Fitting an antibody to ribosomal protein uL23

A phenylalanine near the end of the target chain sits between the two halves of this antibody, touched by heavy-chain (HC) and light-chain (LC) residues alike. The target is uL23, a protein of the bacterial large ribosomal subunit, and the binder is an Fv fragment. Every structure and binding outcome here is computed rather than measured.

The target sequence: MEHYEIVRGPVVTEKTTLQKELNNQVTLKVDKRANRVQIKDAVEKSFNTKVKQVRTIKVKGKVKQRGKIIGKRKDWKKAIVTLMPGQRIDFFEGV

The starting antibody: VH: EVQLQQSGAELVRPGALVKLSCKASGFTITNFNIHWVKQRPEQGLEWIGWIRPDNGRTIYDPRFRGKASITADTSSNTAYLQLSSLTSEDAAVYYCATLTLYGGIIRDYWGQGTTLTVSA VL: DIQMTQSPSSLFASLGGKVTITCKASQDVRYYLAWFQHKPGKGPRLLIHYISALQPGIPSRFSGSGSGRDYSFSISNLEPEDIATYYCLQAFKPATFGGGTKLEIK

A model of the two together, with the target as the first chain:
């Protein structure tokens, strides 16, 4: 799995502040098949940065019912990535 | 308060060189990439390139290699865009910006823009 | 280089209406697709990144979708403040903007 296939975008959280973000922690949506090692490697290569730690959380897709039809949104994986001091991520750098 | 303050309007002659500045306040540029964008009314927006101020690494759009030079001075918390061999095609408004992804939020801060006029 | 073909170049629409703007990339840009708003006398403003993720403070009447090479941006319930030029941008390679769409509201 190529590194640019693993990271699926940021996850916006209401509790994030500028001061907390300057402690080098970012939250990303990632491919559900990716493990912490693959995510660390993908983030480091995709954004030319250095990762201290990765935590993952499997997020269950919501069940929706519309009349007699029951559907479920796809499960996805959240990665909480701690960068080494002085590191950053910029989506607009290019791959 | 986070702010990017750009230098004032420039009027220059063809063939000259100009250096535009972008001073940050409310944050330290070493923790952010600084991007430069060119805006012409009829051609729209063009991405010039960016710098990582902490190590000086830059990337340029191929169309701006040899035209643009992006630098930063961390002691003054300021990024610079230098444009050489100016022509009428370089007359534009130039913006600096941060777009650093942090905590799941892109921190998009933009300077007010600097108008560059090139006149014979 | 990745070229972004944005359509239409201009739009007229009514208050309360809906508009859709499209961008076609010359190659697959994965998830590296954003939408910007630009008003005269101001710097650009990021509205949407990663195809569909709204920036904080951007109303939910703004939306984005698409995949691969084909991307769409929509504004519903148009308000006078939405008068602006809108740009797509890919960031998979060195960033490139679409040609822009000037939105006017009657």
């Amino acid at each position: 799995m190529e590194h640019y296939e693993i990271v699926r975008g940021p996850v916006v959280t209401e509790k994030t502040t500028l001061q907390k973000e300057l402690n080098n922690q970012v939250t990303l949506k990632v491919d559900k098949r990716a493990n912490r090692v693959q995510i660390k490697d993908a983030v480091e290569k995709s954004f030319n940065t250095k990762v201290k730690q990765v935590r993952t959380i499997k997020v269950k897709g919501k069940v929706k019912q519309r009349g007699k039809i029951i559907g479920k949104r796809k499960d996805w994986k959240k990665a909480i990535v701690t960068l080494m001091p002085g590191q950053r991520i910029d989506f607009f750098e290019g791959v | 308060e986070v702010q990017l303050q750009q230098s004032g309007a420039e009027l220059v002659r063809p063939g000259a060189l100009v250096k535009l500045s972008c001073k940050a306040s409310g944050f330290t540029i070493t923790n952010f990439n600084i991007h430069w964008v060119k805006q012409r009314p009829e051609q729209g927006l063009e991405w010039i390139g960016w710098i990582r101020p902490d190590n000086g690494r830059t990337i340029y759009d191929p169309r701006f290699r040899g035209k643009a030079s992006i630098t930063a001075d961390t002691s003054s918390n300021t990024a610079y865009l230098q444009l050489s061999s100016l022509t009428s095609e370089d007359a534009a408004v130039y913006y600096c910006a941060t777009l650093t992804l942090y905590g799941g939020i892109i921190r998009d801060y933009w300077g007010q823009g600097t108008t560059l006029t090139v006149s014979a | 280089d990745i070229q972004m073909t944005q359509s239409p170049s201009s739009l007229f629409a009514s208050l309360g209406g809906k508009v859709t703007i499209t961008c076609k990339a010359s190659q697959d840009v994965r998830y590296y697709l954003a939408w910007f708003q630009h008003k005269p006398g101001k710097g650009p403003r990021l509205l949407i990144h990663y195809i569909s993720a709204l920036q904080p403070g951007i109303p939910s009447r703004f939306s984005g979708s698409g995949s691969g090479r084909d991307y769409s941006f929509s504004i519903s319930n148009l308000e006078p403040e939405d008068i602006a030029t809108y740009y797509c941008l890919q960031a998979f390679k060195p960033a490139t903007f679409g040609g822009g769409t000037k939105l006017e509201i009657k």

Numbering is sequential along each chain. Antibody residues carry HC or LC, and residues without a prefix belong to the target. That central phenylalanine is Phe92, in a loop with Arg88, Asp90 and Glu93, which face polar HC residues. The LC reaches across to Tyr4, Arg8 and Pro10. Each mutant is compared with the parent sequence, meaning the best design so far.

With HC His35→Phe + HC Pro53→Leu + LC Tyr31→Leu, is binding tightened or loosened? Greatly loosened, by the look of the prediction, which yields no reliable complex. In the parent, HC His35 hydrogen-bonds to Asp90 and LC Tyr31 to Arg8, while HC Pro53 only grazes Arg88. Neither phenylalanine nor leucine has a side chain that can hydrogen-bond, a plausible cause, though the changes cannot be separated.

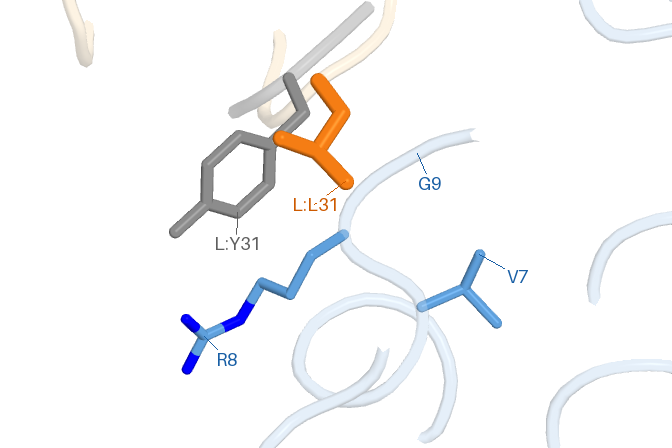
LC Tyr31→Leu laid onto the parent's pose near Val7, Arg8 and Gly9, with the old side chain gray, the new one orange and target residues blue. In every panel, a dashed line is a polar contact in that particular model; the text goes by what most predictions agree on, which may be fewer bonds.

If the binder carried LC Arg30→Lys, would binding get stronger? Yes, it is predicted to strengthen. Both side chains in this CDR-L1 position are long and positive, and both rest against Tyr4, so the contacts do not explain the gain. This mutant becomes the parent sequence.

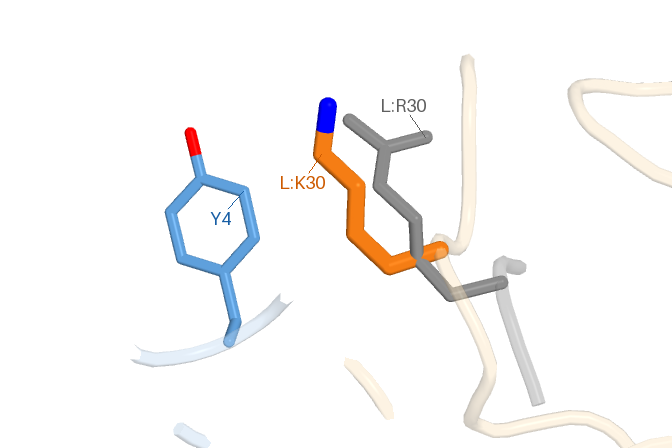
LC Arg30→Lys beside Tyr4.

Suppose HC Tyr102→Arg were present. Would this be a poorer binder? Yes, a poorer one in the model. The CDR-H3 tyrosine hardly reaches Glu21, whereas arginine forms a salt bridge with it, and new hydrogen bonds to Asp90 and Phe91 appear nearby. However, HC Trp50 and HC Arg52 lose their bonds to the backbones of Glu93 and Phe47. The attractive charge pair may come at the cost of CDR-H2's fit, and the parent stays.

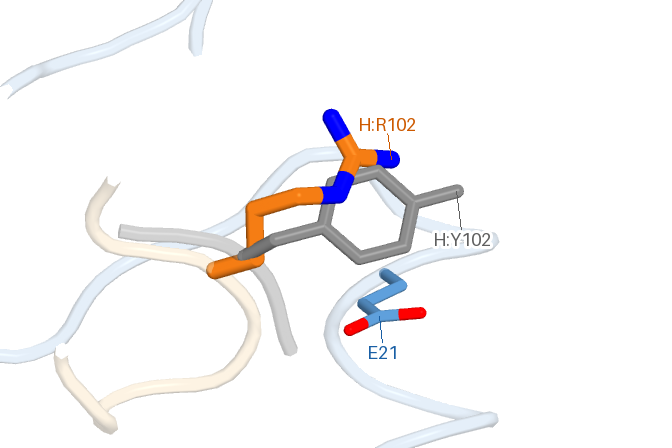
HC Tyr102→Arg beside Glu21.

Does HC His35→Leu + LC Tyr50→Asp + LC Phe92→Trp tighten or loosen binding? It is predicted to loosen sharply, with no dependable pose. HC His35 again gives up the ability to bond with Asp90. LC Tyr50, which covers Val7, Arg8, Gly9 and Phe91, becomes small and charged, and LC Phe92 grows bulkier where it meets Tyr4 and Val95. Any of these could be responsible.

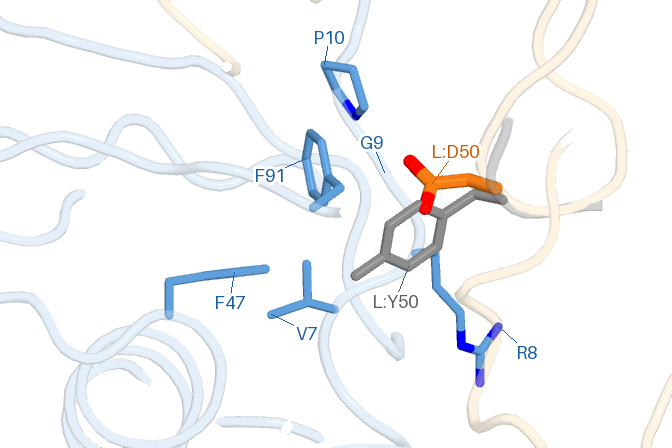
LC Tyr50→Asp laid onto the parent's pose near Val7 to Pro10, Phe47 and Phe91.

Would HC Arg57→Lys + HC Ile106→Gln + LC Tyr32→Phe make binding stronger? No, the model expects it to weaken. HC Ile106 lies against Phe91 and Phe92, but the polar glutamine contacts Val12 instead, which suggests a loss of useful hydrophobic packing. LC Phe32 also lets go of Val95, and HC Lys57 drops the arginine's faint contact with Asn48. The blame may be shared.

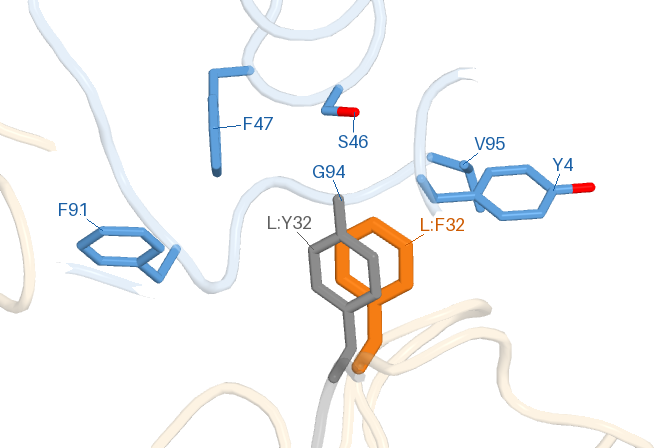
LC Tyr32→Phe among Tyr4, Ser46, Phe47, Phe91, Gly94 and Val95.

Suppose the changes were HC Arg52→Ile + HC Tyr102→Lys + LC Phe92→His. Would the binder be poorer? Yes, far poorer by prediction, and no convincing complex emerges. Although it sits near the like charge of Arg88, HC Arg52 forms a salt bridge with Glu93 and bonds to the backbones of Phe47 and Asn48. Isoleucine can do none of this. Histidine also offers Tyr4 and Val95 a more polar partner, and lysine repeats the positive charge at HC 102, so no single culprit stands out.

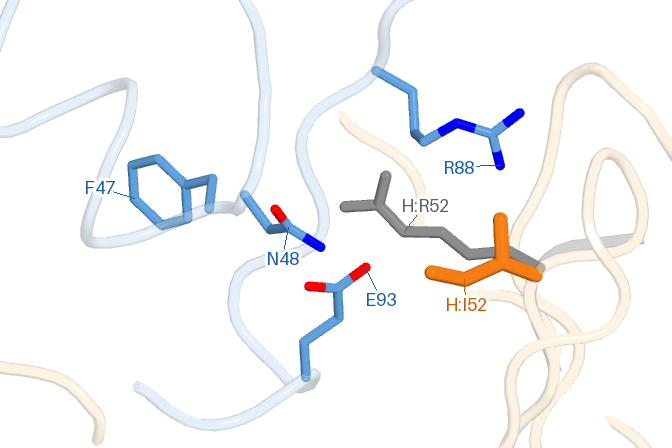
HC Arg52→Ile laid onto the parent's pose near Phe47, Asn48, Arg88 and Glu93.

With HC Arg52→Gln + HC Gly103→Tyr + LC Tyr31→Trp, is the grip tighter or looser? Looser in the model, and the pose shifts. HC Tyr103 reaches Glu21, Leu22, Asn24 and Gly86, far more than glycine did. LC Trp31 lies along Arg8 to Pro10 but lacks the hydrogen bond to Arg8. HC Gln52 keeps none of the arginine's bonds, and CDR-H1 loses hydrogen bonds to Arg88 and Glu93. The added packing apparently cannot replace that polar network.

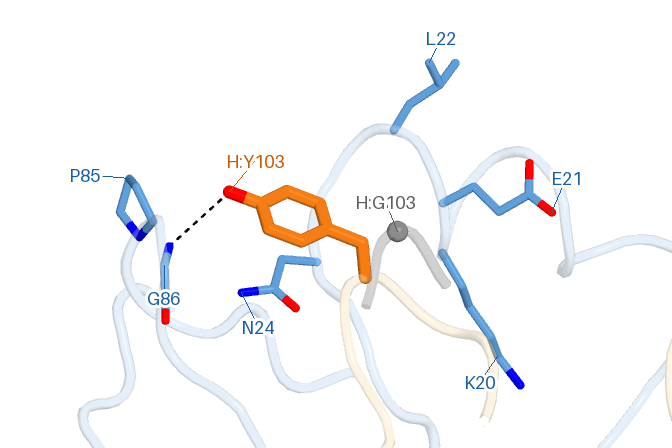
HC Gly103→Tyr near Lys20, Glu21, Leu22, Asn24, Pro85 and Gly86, with the parent laid onto the new pose.

If the binder carried LC Tyr50→Val, would it bind more strongly? No, predicted binding stays about the same. Valine keeps contact with Arg8 and Gly9 but gives up Val7 and Phe91, and HC Arg107 loses a salt bridge to Glu21. The ring therefore seems dispensable, at least when something hydrophobic replaces it. The parent keeps its tyrosine.

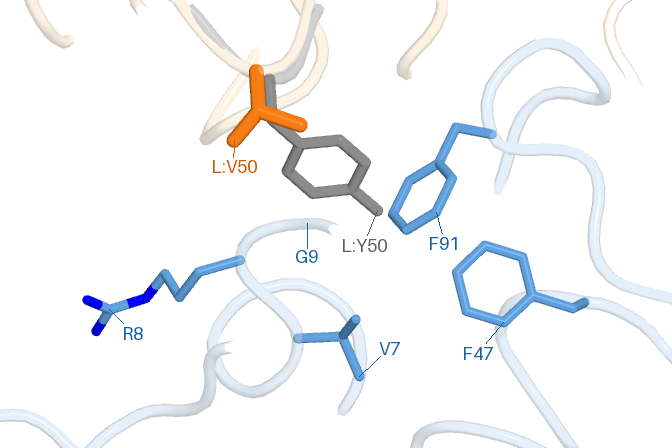
LC Tyr50→Val near Val7, Arg8, Gly9, Phe47 and Phe91.

Would HC Thr30→Gln + HC Arg57→His + HC Leu101→Met make a poorer binder? Yes, the prediction is poorer. HC Gln30 retains the backbone bond to Arg88, though HC Phe32 loses its own, and HC His57 has no lasting contact. In CDR-H3, HC Leu101 sits against Pro10, Val26, Ile89 and Phe91. Methionine keeps all but Phe91, so a less snug fit in this hydrophobic hollow may contribute.

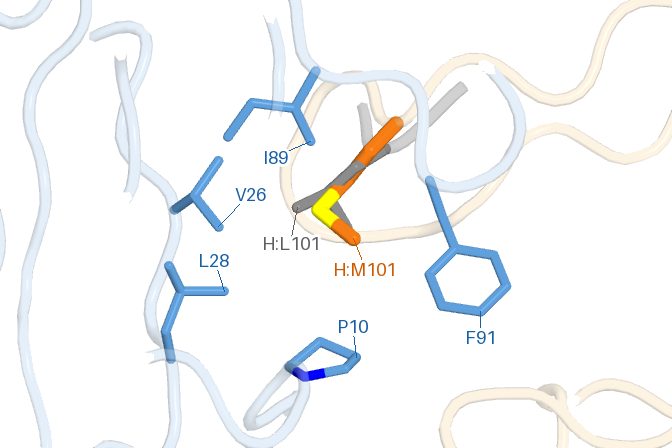
HC Leu101→Met among Pro10, Val26, Leu28, Ile89 and Phe91.

Is binding tightened or loosened by HC Gly103→His + HC Gly104→Leu + LC Phe92→Val? Much loosened, the model suggests, with no trustworthy pose. The two CDR-H3 glycines only skim the target, but glycine permits backbone turns that other residues resist, so replacing both may reshape the loop. Valine also removes the ring that met Tyr4 and Val95, an equally possible cause.

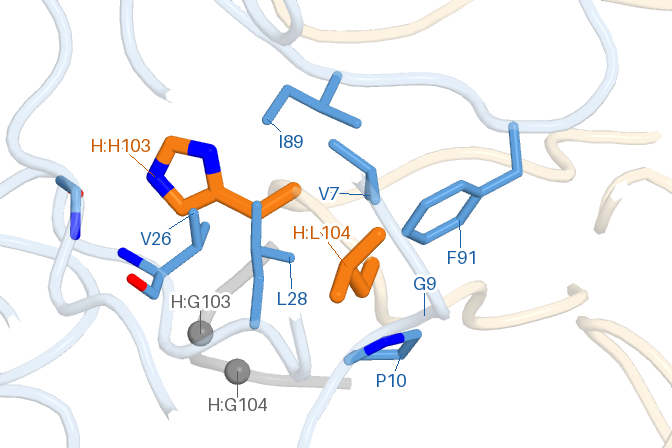
HC Gly103→His + HC Gly104→Leu laid onto the parent's pose, with target residues including Pro10, Val26, Ile89 and Phe91.

If the binder carried HC Ile29→Leu + HC Leu101→Tyr + LC Ala53→Thr, would binding get stronger? Yes, it is expected to. HC Tyr101 packs against Pro10, Val26 and Phe91 and keeps the backbone bond with Ile89, while losing leucine's packing there. A flat ring may suit this hollow, and unlike methionine it holds on to Phe91. Still, the credit is not isolated: LC Thr53 now brushes Pro10 and Val12, and HC position 29, without steady target contact, could act indirectly. All three changes enter the parent sequence.

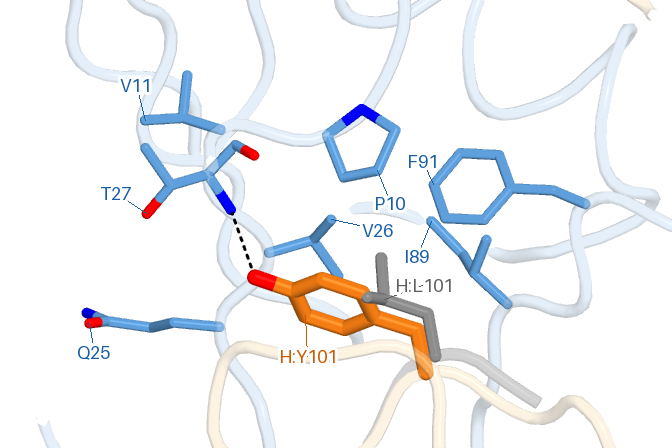
HC Leu101→Tyr among Pro10, Val11, Gln25, Val26, Thr27, Ile89 and Phe91.

Suppose HC Thr100→Met + HC Gly103→Lys + LC Tyr32→Leu were present. Would the binder be poorer? Yes, much poorer in the model, which cannot place it with confidence. HC Thr100 lies against Arg88, where a longer side chain may not fit. HC Gly103 has no steady contact but may shape its loop, and LC Tyr32 rests on Val95. Without a pose, these explanations remain guesses.

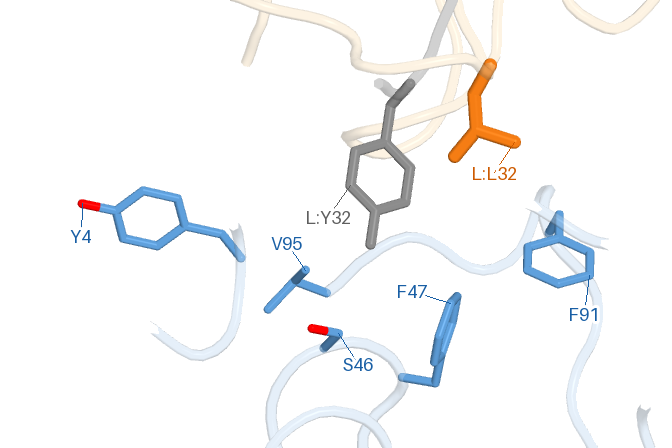
LC Tyr32→Leu laid onto the parent's pose near Tyr4, Ser46, Phe47, Phe91 and Val95.

With HC Asn31→Asp + LC Tyr32→Ile + LC Pro56→Arg, does binding tighten or loosen? It tightens, by the look of the model. HC Asn31 only grazed Arg88, whereas aspartate bonds to it through the backbone and forms a salt bridge with Lys20. LC Arg56 trades proline's packing on Val12 for a hydrogen bond to Thr16. HC Gly103 and HC Gly104 also gain backbone bonds to Thr13, Thr17 and Asn23. Together these polar contacts probably outweigh LC Ile32's loss of Val95, and this mutant becomes the parent sequence.

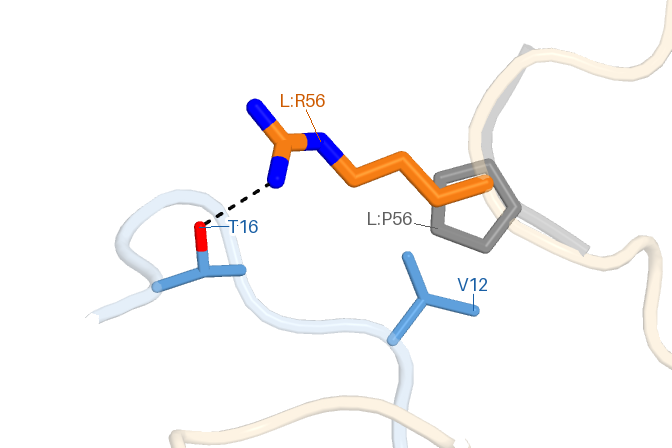
LC Pro56→Arg near Val12 and Thr16.

Would LC Ala91→Leu strengthen binding? No, it is predicted to weaken it greatly. This CDR-L3 alanine lines the pocket for Phe92 and makes a backbone bond with Gly94. Leucine still touches Phe92, as LC Ile32 and LC Tyr50 now do, but the Gly94 bond disappears. So do the bonds from HC His35 to Asp90 and HC Asn33 to Glu93. The extra bulk seems to push the target's loop out of its seat.

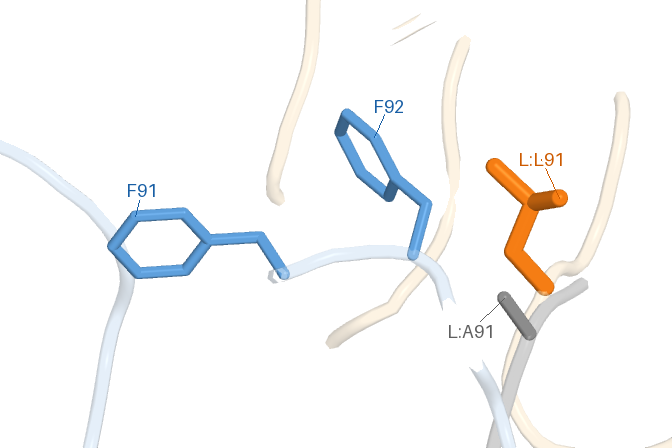
LC Ala91→Leu beside Phe91 and Phe92.

Suppose LC Leu54→Pro were present. Would this be a poorer binder? No, it is modelled as about as good as before. Either residue makes only glancing contact with Val12, so this edge of CDR-L2 appears to matter little. The parent is retained.

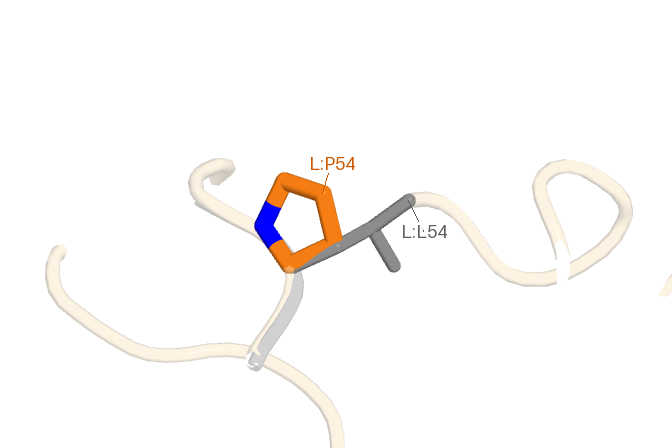
LC Leu54→Pro, with no target residue close enough to draw.

With HC Thr100→Tyr, is binding tightened or loosened? Greatly loosened, according to the prediction. Tyrosine loses threonine's packing on Arg88 and scarcely meets Ile89. The salt bridge from HC Asp31 to Lys20 also goes, along with contacts to Phe47 and Asn23. The position seems to have little spare room, which would fit the earlier methionine mutant too.

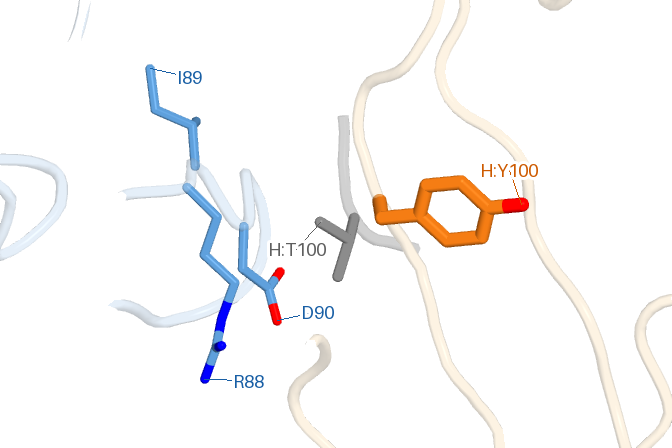
HC Thr100→Tyr near Arg88, Ile89 and Asp90.

If the binder carried HC Phe32→Gln, would binding get stronger? No, computed binding falls steeply. Both residues just graze Arg88, yet neighboring HC Asp31 loses its bonds to Lys20 and Arg88, and HC Tyr102 leaves Leu18. The ring probably supports the binding loops from within the antibody.

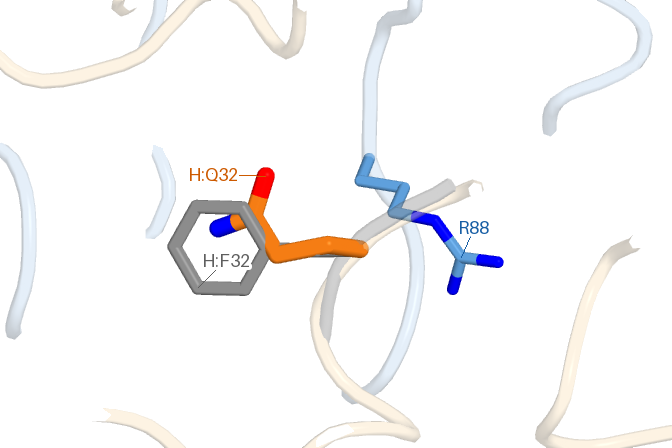
HC Phe32→Gln beside Arg88.

The best design carries HC Ile29→Leu + HC Asn31→Asp + HC Leu101→Tyr and LC Arg30→Lys + LC Tyr32→Ile + LC Ala53→Thr + LC Pro56→Arg. It is predicted to bind far better than the start, with a confidently modelled interface.

Its sequence: VH: EVQLQQSGAELVRPGALVKLSCKASGFTLTDFNIHWVKQRPEQGLEWIGWIRPDNGRTIYDPRFRGKASITADTSSNTAYLQLSSLTSEDAAVYYCATLTYYGGIIRDYWGQGTTLTVSA VL: DIQMTQSPSSLFASLGGKVTITCKASQDVKYILAWFQHKPGKGPRLLIHYISTLQRGIPSRFSGSGSGRDYSFSISNLEPEDIATYYCLQAFKPATFGGGTKLEIK

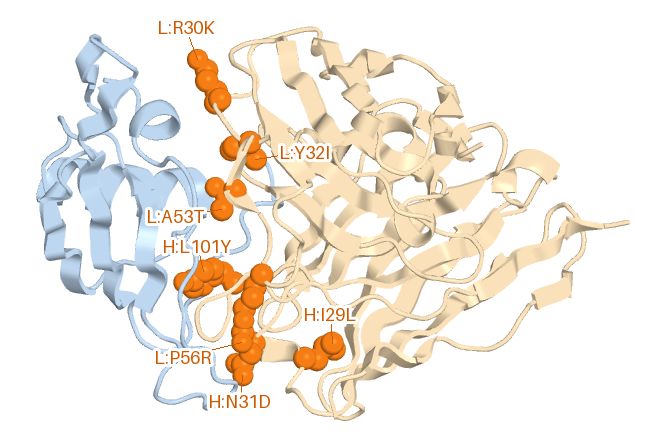
The final complex, with the target pale blue, the binder pale orange and side chains that differ from the start shown as orange spheres.

For this target, the predictions favor a close-fitting hydrophobic pocket around Phe92, with a small alanine at LC 91 and isoleucine at HC 106. Beside it, they favor an aromatic HC 101 against Pro10, Val26 and Phe91, and phenylalanine at LC 92 against Tyr4 and Val95. Arg88, Asp90 and Glu93 call for polar partners, supplied by HC Asn33, HC His35, HC Arg52 and HC Asp54. At the rim, the favored design sets HC Asp31 against Lys20, LC Lys30 against Glu2 and Glu5, LC Tyr31 against Arg8 and LC Arg56 against Thr16.

The clearest things to avoid are bulk at LC 91 or HC 100, glutamine in place of the ring at HC 32, and arginine at HC 102. Every mutant replacing HC His35, HC Arg52, HC Gly103 or LC Phe92 also fares worse in the model, though always alongside other changes. LC 50 tolerates valine and LC 54 proline. Overall, the predictions favor extra contacts at the rim only when the loop from Arg88 to Val95 stays well seated.